# Side-chain edits in a minibinder for a dioxygenase beta subunit

The target was the beta subunit of a bacterial aromatic-ring-hydroxylating dioxygenase.

Target sequence: MSDLAIDTTPEQQRELERFYFHEARLLDNRQYQQWLALVAPEVEYIMPSRVNAMVDNRERGNEHMISVERELEGLGSQGSPIREEGYIHLMLRVERAFKINSWSENPPPRTRRIVGNVELMGSDGVERQVLSNFHLHYARPGSADFLYCGQRRDTLLATEEGLRIRRREVVLDYSDIEYPTLGLLF

Starting minibinder sequence: SEDLEIAQYIVRYAREVIAKSERGEEDPKELVRALAQAGKTLGFLKTPRFMALMKILTTRPDLSNKEIIAYLKEVLVVLEEIEARLAREDQ

Here is the predicted structure of the unmutated complex.
């Protein structure tokens, strides 16, 4: 993805923001079947693992030493992602969430997603490369709250029925993965 | 096992979409795209028969929906065989 966001008209920006606001509302209201309608059947959903990479003082002054990308594993030939899933796996997660009551999901957790910093990074008229940042507050009765922060690096596919997620890379700001993280849709 | 659970779900999903597609209620190409993606990431799907059928479905743009459904029914048979094998291995 290019380092430079491309200029957008207000209408283009609004379309992207409406997509993400709608997605967040569906997920926070547990309308998971409606959320699946925003996902392309050929989707690639990837969550890289993130390591605590130490900066070598001898390489001080070199920008790549502190880049976020050197902390991420599983997006290329090195390491394994935490999640690498397709449409069918996402459908199974949705089915698990409301057809089969799990011990850890009763009562269901409460979430609130704030999504912002939406940037168009590339477009060929059919697919758009879009960045967004999120804060996801997670609260389960009787347990401590969690706050998940991160970035989505999306490819959105234009269809006659609207935008669909063709690829989503979820970059969390945390290296350690706890149980609620693995069950969440970001 | 998680592989078996995913395989069981794939069989159920494929069966449902094929039936809906025969009634004109679903586009069978959506199932093709979902299965093609699954075959890239799920090792238990990487069998010669599955991969051969998916190659036909993904490289022949001239196929009618009726022809796509016919090939997907063959894919379903292969998926059912894979599910059965995974079920025996889980015993």
């Amino acid at each position: 993805m290019s380092d430079l966001a491309i200029d957008t008209t207000p209408e283009q920006q609004r379309e992207l923001e409406r997509f993400y606001f709608h997605e967040a509302r569906l997920l926070d209201n547990r309308q998971y079947q409606q959320w699946l309608a925003l996902v392309a059947p050929e989707v690639e959903y990837i969550m890289p693992s993130r390591v605590n990479a130490m900066v070598d003082n001898r390489e001080r002054g070199n920008e790549h030493m502190i880049s976020v990308e050197r902390e991420l594993e599983g997006l290329g030939s090195q390491g394994s992602p935490i999640r690498e899933e397709g449409y069918i796996h996402l459908m199974l997660r949705v089915e698990r969430a409301f057809k089969i009551n799990s011990w850890s999901e009763n009562p269901p957790p409460r979430t609130r997603r704030i999504v912002g910093n939406v940037e168009l990074m590339g477009s060929d008229g059919v697919e758009r490369q879009v960045l967004s940042n999120f804060h996801l507050h997670y609260a389960r009765p009787g347990s401590a709250d969690f706050l998940y922060c991160g970035q989505r690096r999306d490819t959105l596919l234009a269809t006659e029925e609207g935008l669909r997620i063709r690829r989503r890379e979820v970059v969390l700001d945390y290296s350690d993965i706890e149980y609620p993280t693995l069950g969440l849709l970001f | 096992s998680e592989d078996l659970e995913i395989a069981q779900y794939i069989v159920r999903y494929a069966r449902e979409v094929i039936a809906k597609s025969e009634r004109g209620e679903e586009d069978p190409k959506e199932l093709v795209r979902a299965l093609a993606q699954a075959g890239k990431t799920l090792g238990f799907l990487k069998t010669p028969r599955f991969m051969a059928l998916m190659k036909i479905l993904t490289t022949r743009p001239d196929l009618s929906n009726k022809e796509i459904i016919a090939y997907l029914k063959e894919v379903l048979v292969v998926l059912e065989e894979i599910e059965a094998r995974l079920a025996r291995e889980d015993q």

Every structure and binding outcome described here came from a predictive model, and none was measured.

## The faces of binder helices 1 and 2

The first design carried Y13P in binder helix 1, and predicted binding was reduced. The tyrosine had rested against target I88 and M91, whereas with proline the model could not place the binder with confidence. Proline lacks both the aromatic ring and the backbone NH that a helix uses for hydrogen bonding, so packing and helix geometry may both have suffered. The start remained the running best.

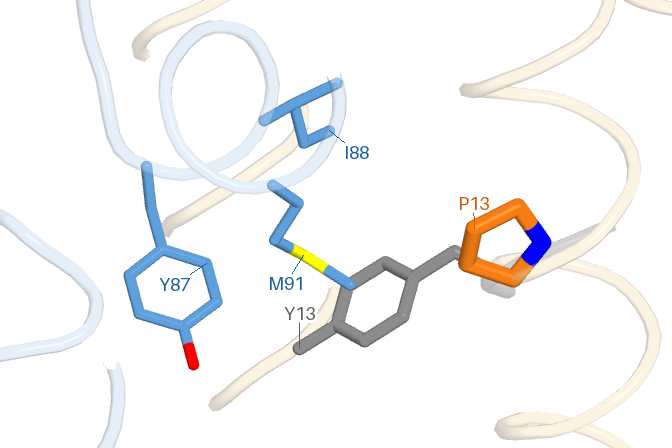
Binder edit Y13P, with the old side chain in gray, the new one in orange, and target Y87, I88 and M91 in blue. The close-ups each come from a single predicted structure, whose polar contacts are dashed; some don't hold up in repeat predictions, and the text doesn't count them.

Over on binder helix 2, Q37M left predicted binding essentially unchanged. Glutamine had lain against target E42, and methionine lay against target V43 and E44 instead. Elsewhere, binder E2 gained a salt bridge to target R96, and binder I6 met target L92. These new contacts brought no net advantage, and the edit was set aside.

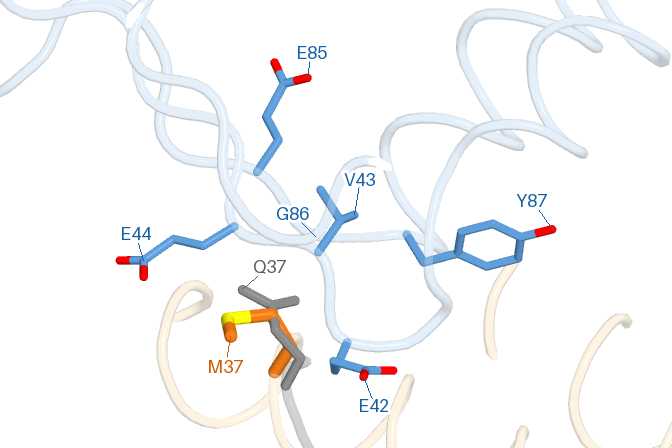
Binder edit Q37M beside target E42 to E44 and E85 to Y87.

Next came Y9I in helix 1, which was favored by the calculation. Tyrosine had covered target I88, M91, L92 and E95, and isoleucine kept all but I88. Around it, binder E2 and E5 settled against target L92, E2 paired with target R96, and binder R12 was no longer close to the like charge of target K99. Binder A34 lost touch with target I88. Perhaps the smaller side chain let the helix seat more comfortably. This design became the running best.

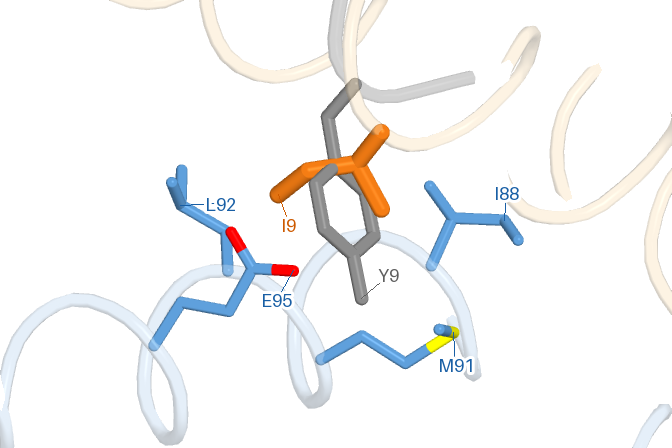
Binder edit Y9I facing target I88, M91, L92 and E95.

With I9 in place, Q37L in helix 2 made the design far less likely to bind, by the model. Glutamine had leaned on target E42, but the leucine variant had no reliable docked arrangement. Since methionine had been tolerated, albeit before Y9I, lost polarity seemed an incomplete explanation. This spot may suit a flexible, unbranched chain better than a forked one. Q37 stayed.

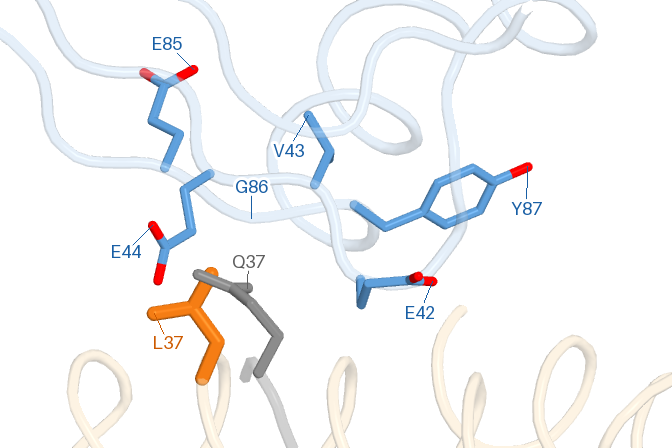
Binder edit Q37L with target E42 to E44 and E85 to Y87.

A turn earlier on that helix, A34M was computed to be about neutral. In the running best, alanine touched target P41. Methionine reached target Y87 and I88 as well, while binder I6 and I9 also picked up target I88. There was apparently room for a longer side chain, but the contacts did not explain why filling it earned nothing. Alanine was retained.

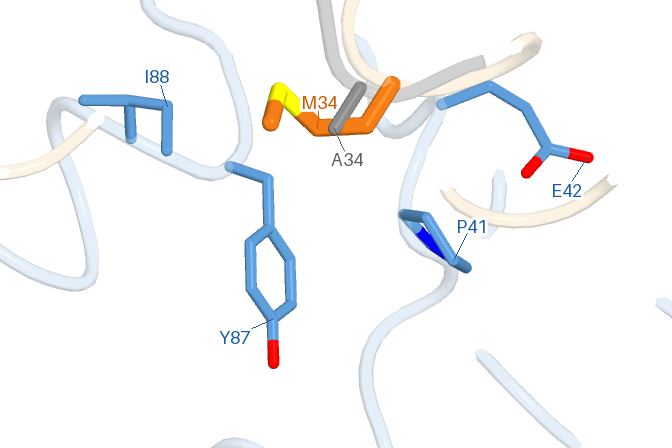
Binder edit A34M among target P41, E42, Y87 and I88.

The calculation strongly disfavored E5Y, near the beginning of helix 1. Glutamate had lain along target L92 and formed a salt bridge with target R96, and with tyrosine the binder's placement became uncertain. The likely cost was the loss of a negative charge facing the arginine, though the bulky ring could have contributed. The edit was dropped.

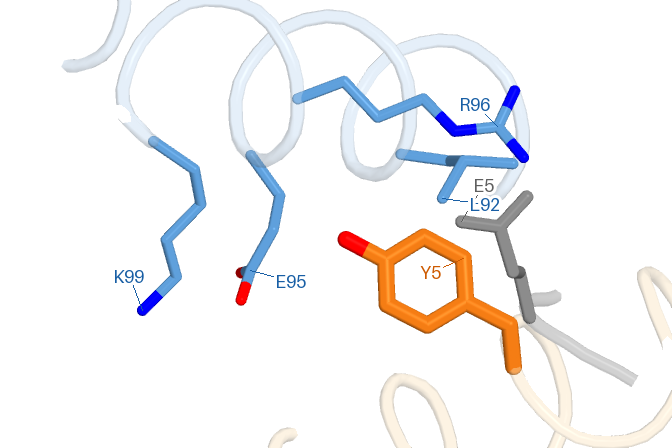
Binder edit E5Y near target L92, E95, R96 and K99.

At the neighboring binder position, I6T was expected to hurt. Isoleucine had packed against target L92, while threonine only grazed target I88 and L92. Binder E5 also slipped off target L92, although binder L42 gained a contact with target H89. A shorter, more polar side chain probably covered this hydrophobic patch less well, and the running best stood.

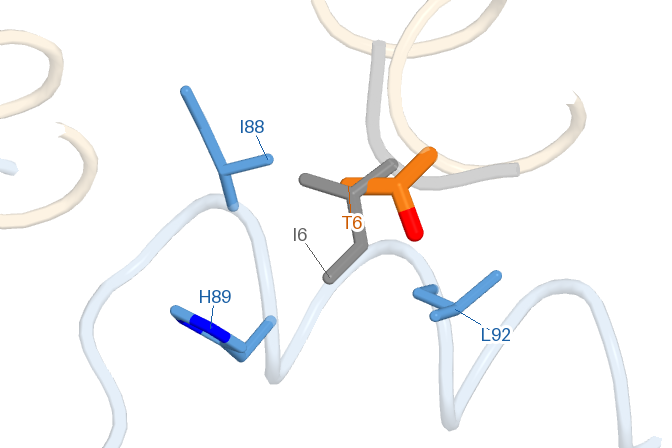
Binder edit I6T opposite target I88, H89 and L92.

Back in helix 2, A34E sharply reduced predicted binding and was discarded. Alanine had sat against target P41, and glutamate left the model without a trustworthy complex. Size alone was an unlikely cause, because methionine had fitted. More plausibly, a carboxylate was poorly suited to a largely nonpolar spot next to the acidic target E42.

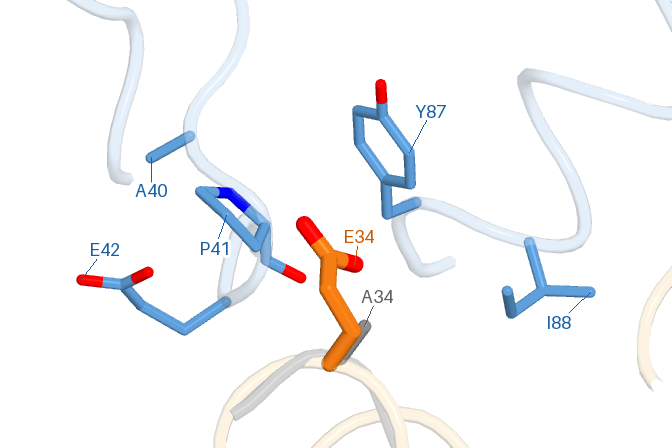
Binder edit A34E, overlaid on the earlier design's pose, with target A40, P41, E42, Y87 and I88.

## The target helix around L92 and its flanks

The next design carried I6L in helix 1, and predicted binding was greatly improved. Where isoleucine had engaged target L92, leucine engaged target I88, H89 and L92 together. The two side chains are isomers, so shape was the likely difference: leucine branches one carbon farther from the backbone, which may have spread its methyl groups better across the patch. It also tends to favor helices. I6L joined Y9I in the running best.

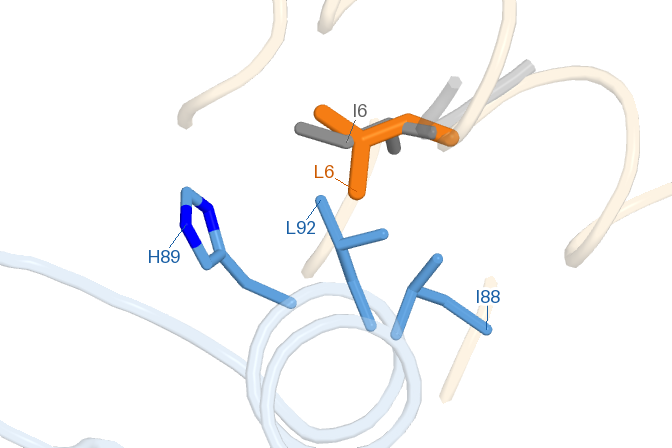
Binder edit I6L against target I88, H89 and L92.

T41Q, farther along binder helix 2, was expected neither to help nor to hurt. Threonine had only brushed target E84. Glutamine lay against target E85 and made a hydrogen bond to the backbone of target G86. Such a bond may do little more than replace those that both partners make with water. The edit was not carried forward.

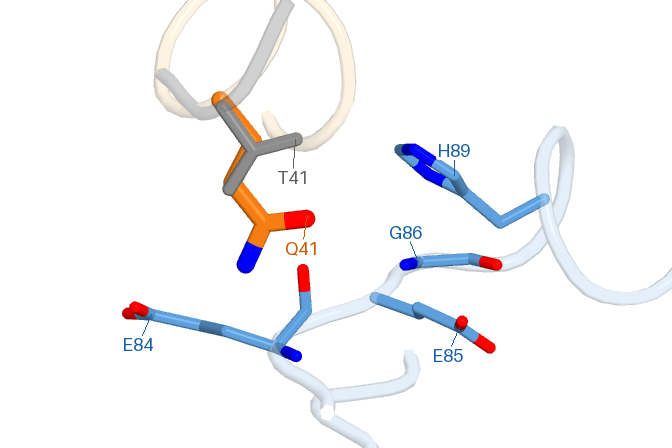
Binder edit T41Q alongside target E84, E85, G86 and H89.

At the tip of helix 1, E2Q was computed to be unfavorable. Glutamine preserved the contact with target L92 but gave up the salt bridge to target R96, and a contact gained between binder Q37 and target E42 did not compensate. Because glutamine and glutamate are so alike in shape, the comparison pointed to the charge as the useful feature. E2 was kept.

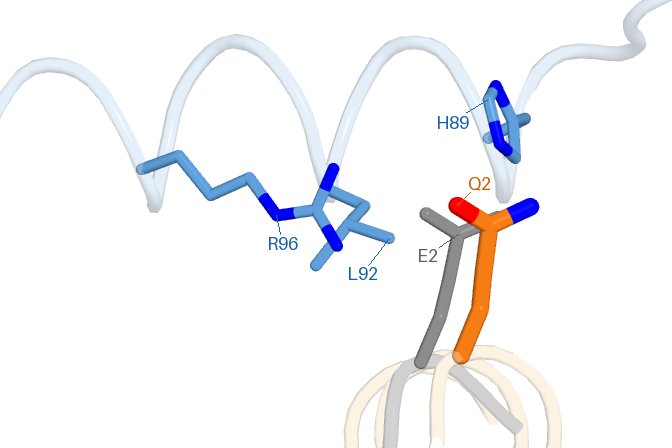
Binder edit E2Q near target H89, L92 and R96.

With L6M, the design was less likely to bind, by the model, than the running best. Methionine touched target I88, H89 and L92, just as leucine had, so the contacts alone did not explain the drop. One possibility was that the more flexible chain paid more to be held in place. Leucine stayed.

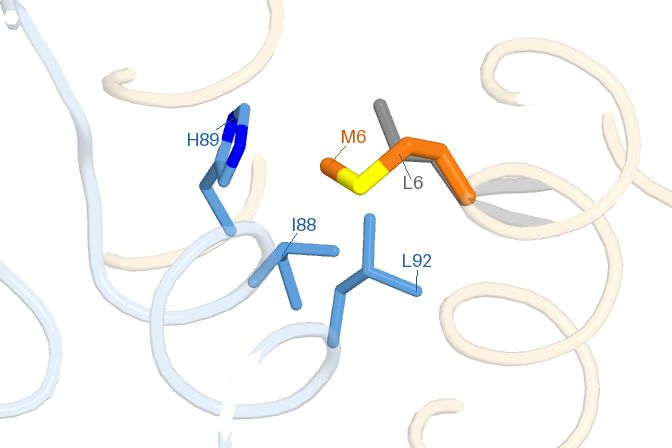
Binder edit L6M facing target I88, H89 and L92.

## Around target E42, R96 and H89

Predicted binding was about the same after R33K in helix 2. Arginine had both packed against target E42 and formed a salt bridge with it, while lysine kept only the packing. Lysine is still long and positively charged, so it may have preserved a looser attraction to the glutamate. The running best kept its arginine.

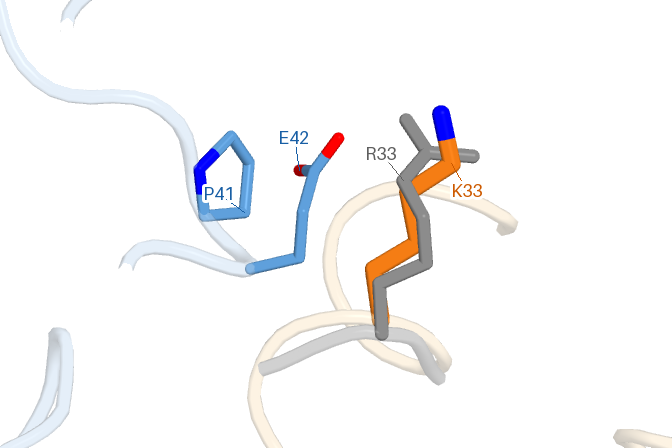
Binder edit R33K beside target P41 and E42.

In helix 1, E2D made no real difference to predicted binding and was not adopted. The shorter aspartate no longer reached target L92, but it held the salt bridge to target R96. This was the mirror image of E2Q, which had kept the packing and lost the charge. Together they suggested that binder position 2 mainly needed an acid.

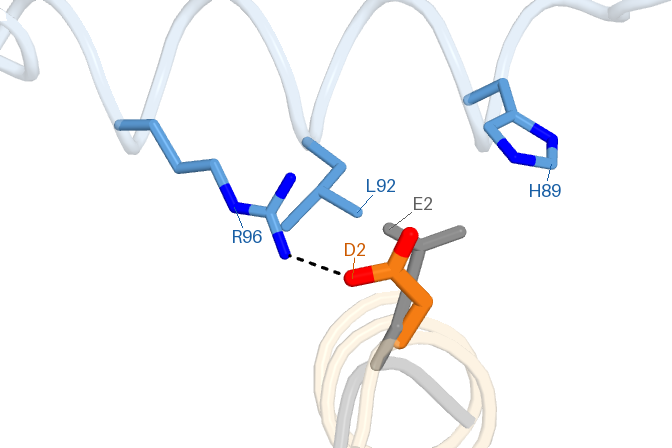
Binder edit E2D with target H89, L92 and R96.

Then came L6F in the same helix, computed to be strongly unfavorable. Phenylalanine still met target I88, H89 and L92, while binder E2 lost its contact with target L92. That loss had been harmless in E2D, so it was a weak explanation. More likely, the large, rigid ring fitted the patch poorly despite touching the same residues. L6 was retained.

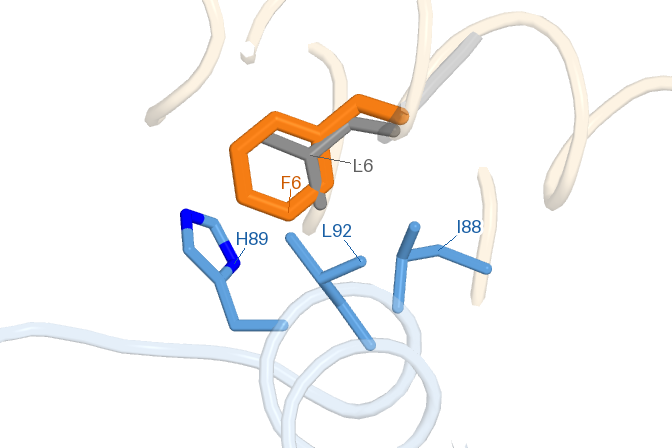
Binder edit L6F opposite target I88, H89 and L92.

R33S in helix 2 was disfavored by the calculation and left behind. Serine still touched target E42 but could not form arginine's salt bridge. Lysine had lost that bridge without penalty, so the close pairing itself seemed dispensable. What serine lacked, and both arginine and lysine supplied, was length and positive charge, and either could have mattered.

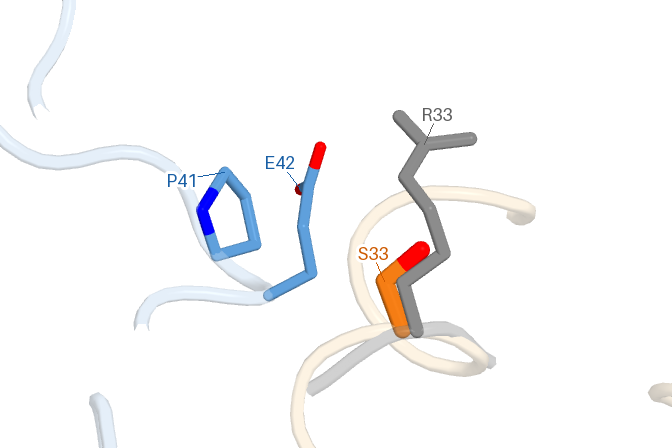
Binder edit R33S next to target P41 and E42.

## The surface around target I88

I10A, in the middle of helix 1, improved predicted binding. Isoleucine had pressed against target I88, which alanine scarcely reached. Meanwhile, neighboring binder I9 came into contact with target I88, and binder E2 lost its packing against target L92. Trimming the side chain may have relieved crowding and let I9 settle in, and alanine's preference for helices could also have helped. The edit was carried into the running best.

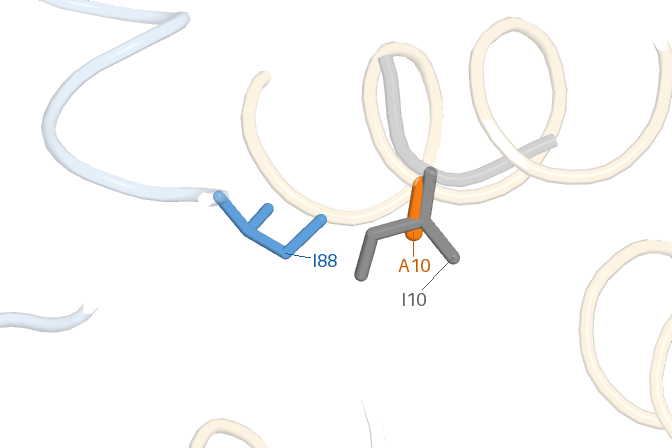
Binder edit I10A across from target I88.

One turn along, Y13W left the design about as likely to bind, by the model. Tryptophan covered target Y87, I88 and M91, as tyrosine did in the running best, and binder E2 regained its contact with target L92. Either aromatic side chain seemed adequate for this surface, with no evident reward for the larger one. Tyrosine stayed.

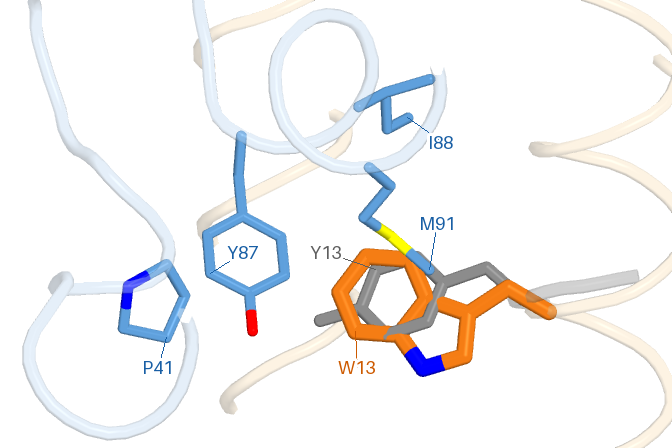
Binder edit Y13W among target P41, Y87, I88 and M91.

## The whole interface

The best design overall combined L6, I9 and A10, from the edits I6L, Y9I and I10A, all in binder helix 1. Its predicted binding was far better than that of the start, and the model was confident in its interface.

Final sequence: SEDLELAQIAVRYAREVIAKSERGEEDPKELVRALAQAGKTLGFLKTPRFMALMKILTTRPDLSNKEIIAYLKEVLVVLEEIEARLAREDQ

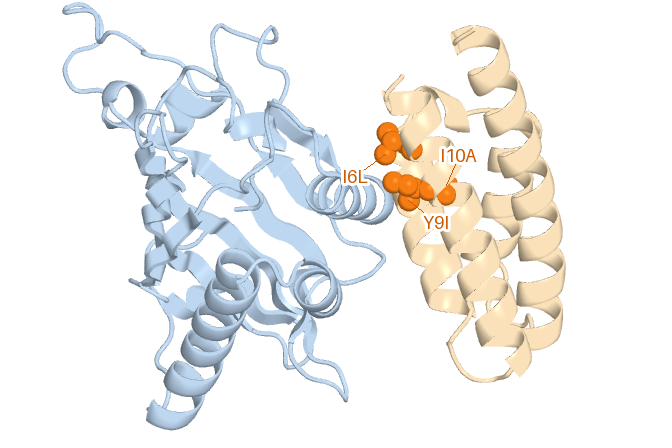
The whole final complex, with the target in pale blue, the binder in pale orange, and side chains that differ from the start as orange spheres.

Above all, the predictions favored well-sized hydrophobic side chains against the target helix bearing I88, M91 and L92. Binder position 6 did best with leucine: isoleucine, threonine, methionine and phenylalanine all fell short. Isoleucine was preferred to tyrosine at binder position 9, and alanine to isoleucine at position 10. Position 13 accepted tyrosine or tryptophan, while proline was disfavored.

Around that core, the predictions favored complementary charges. Facing target R96, binder position 2 did well with either acid and position 5 with glutamate, and the neutral replacements tried were unfavorable. Opposite target E42, binder position 33 preferred a long, positive side chain to serine. Binder R12 paired with target E95 in the model, though no edit tested it.

Elsewhere on binder helix 2, added contacts at positions 34, 37 and 41 brought no predicted gain, and the substitutions to avoid were glutamate at 34 and leucine at 37. What the predictions favored was a snug, uncrowded hydrophobic face on helix 1, with its flanking charges left intact.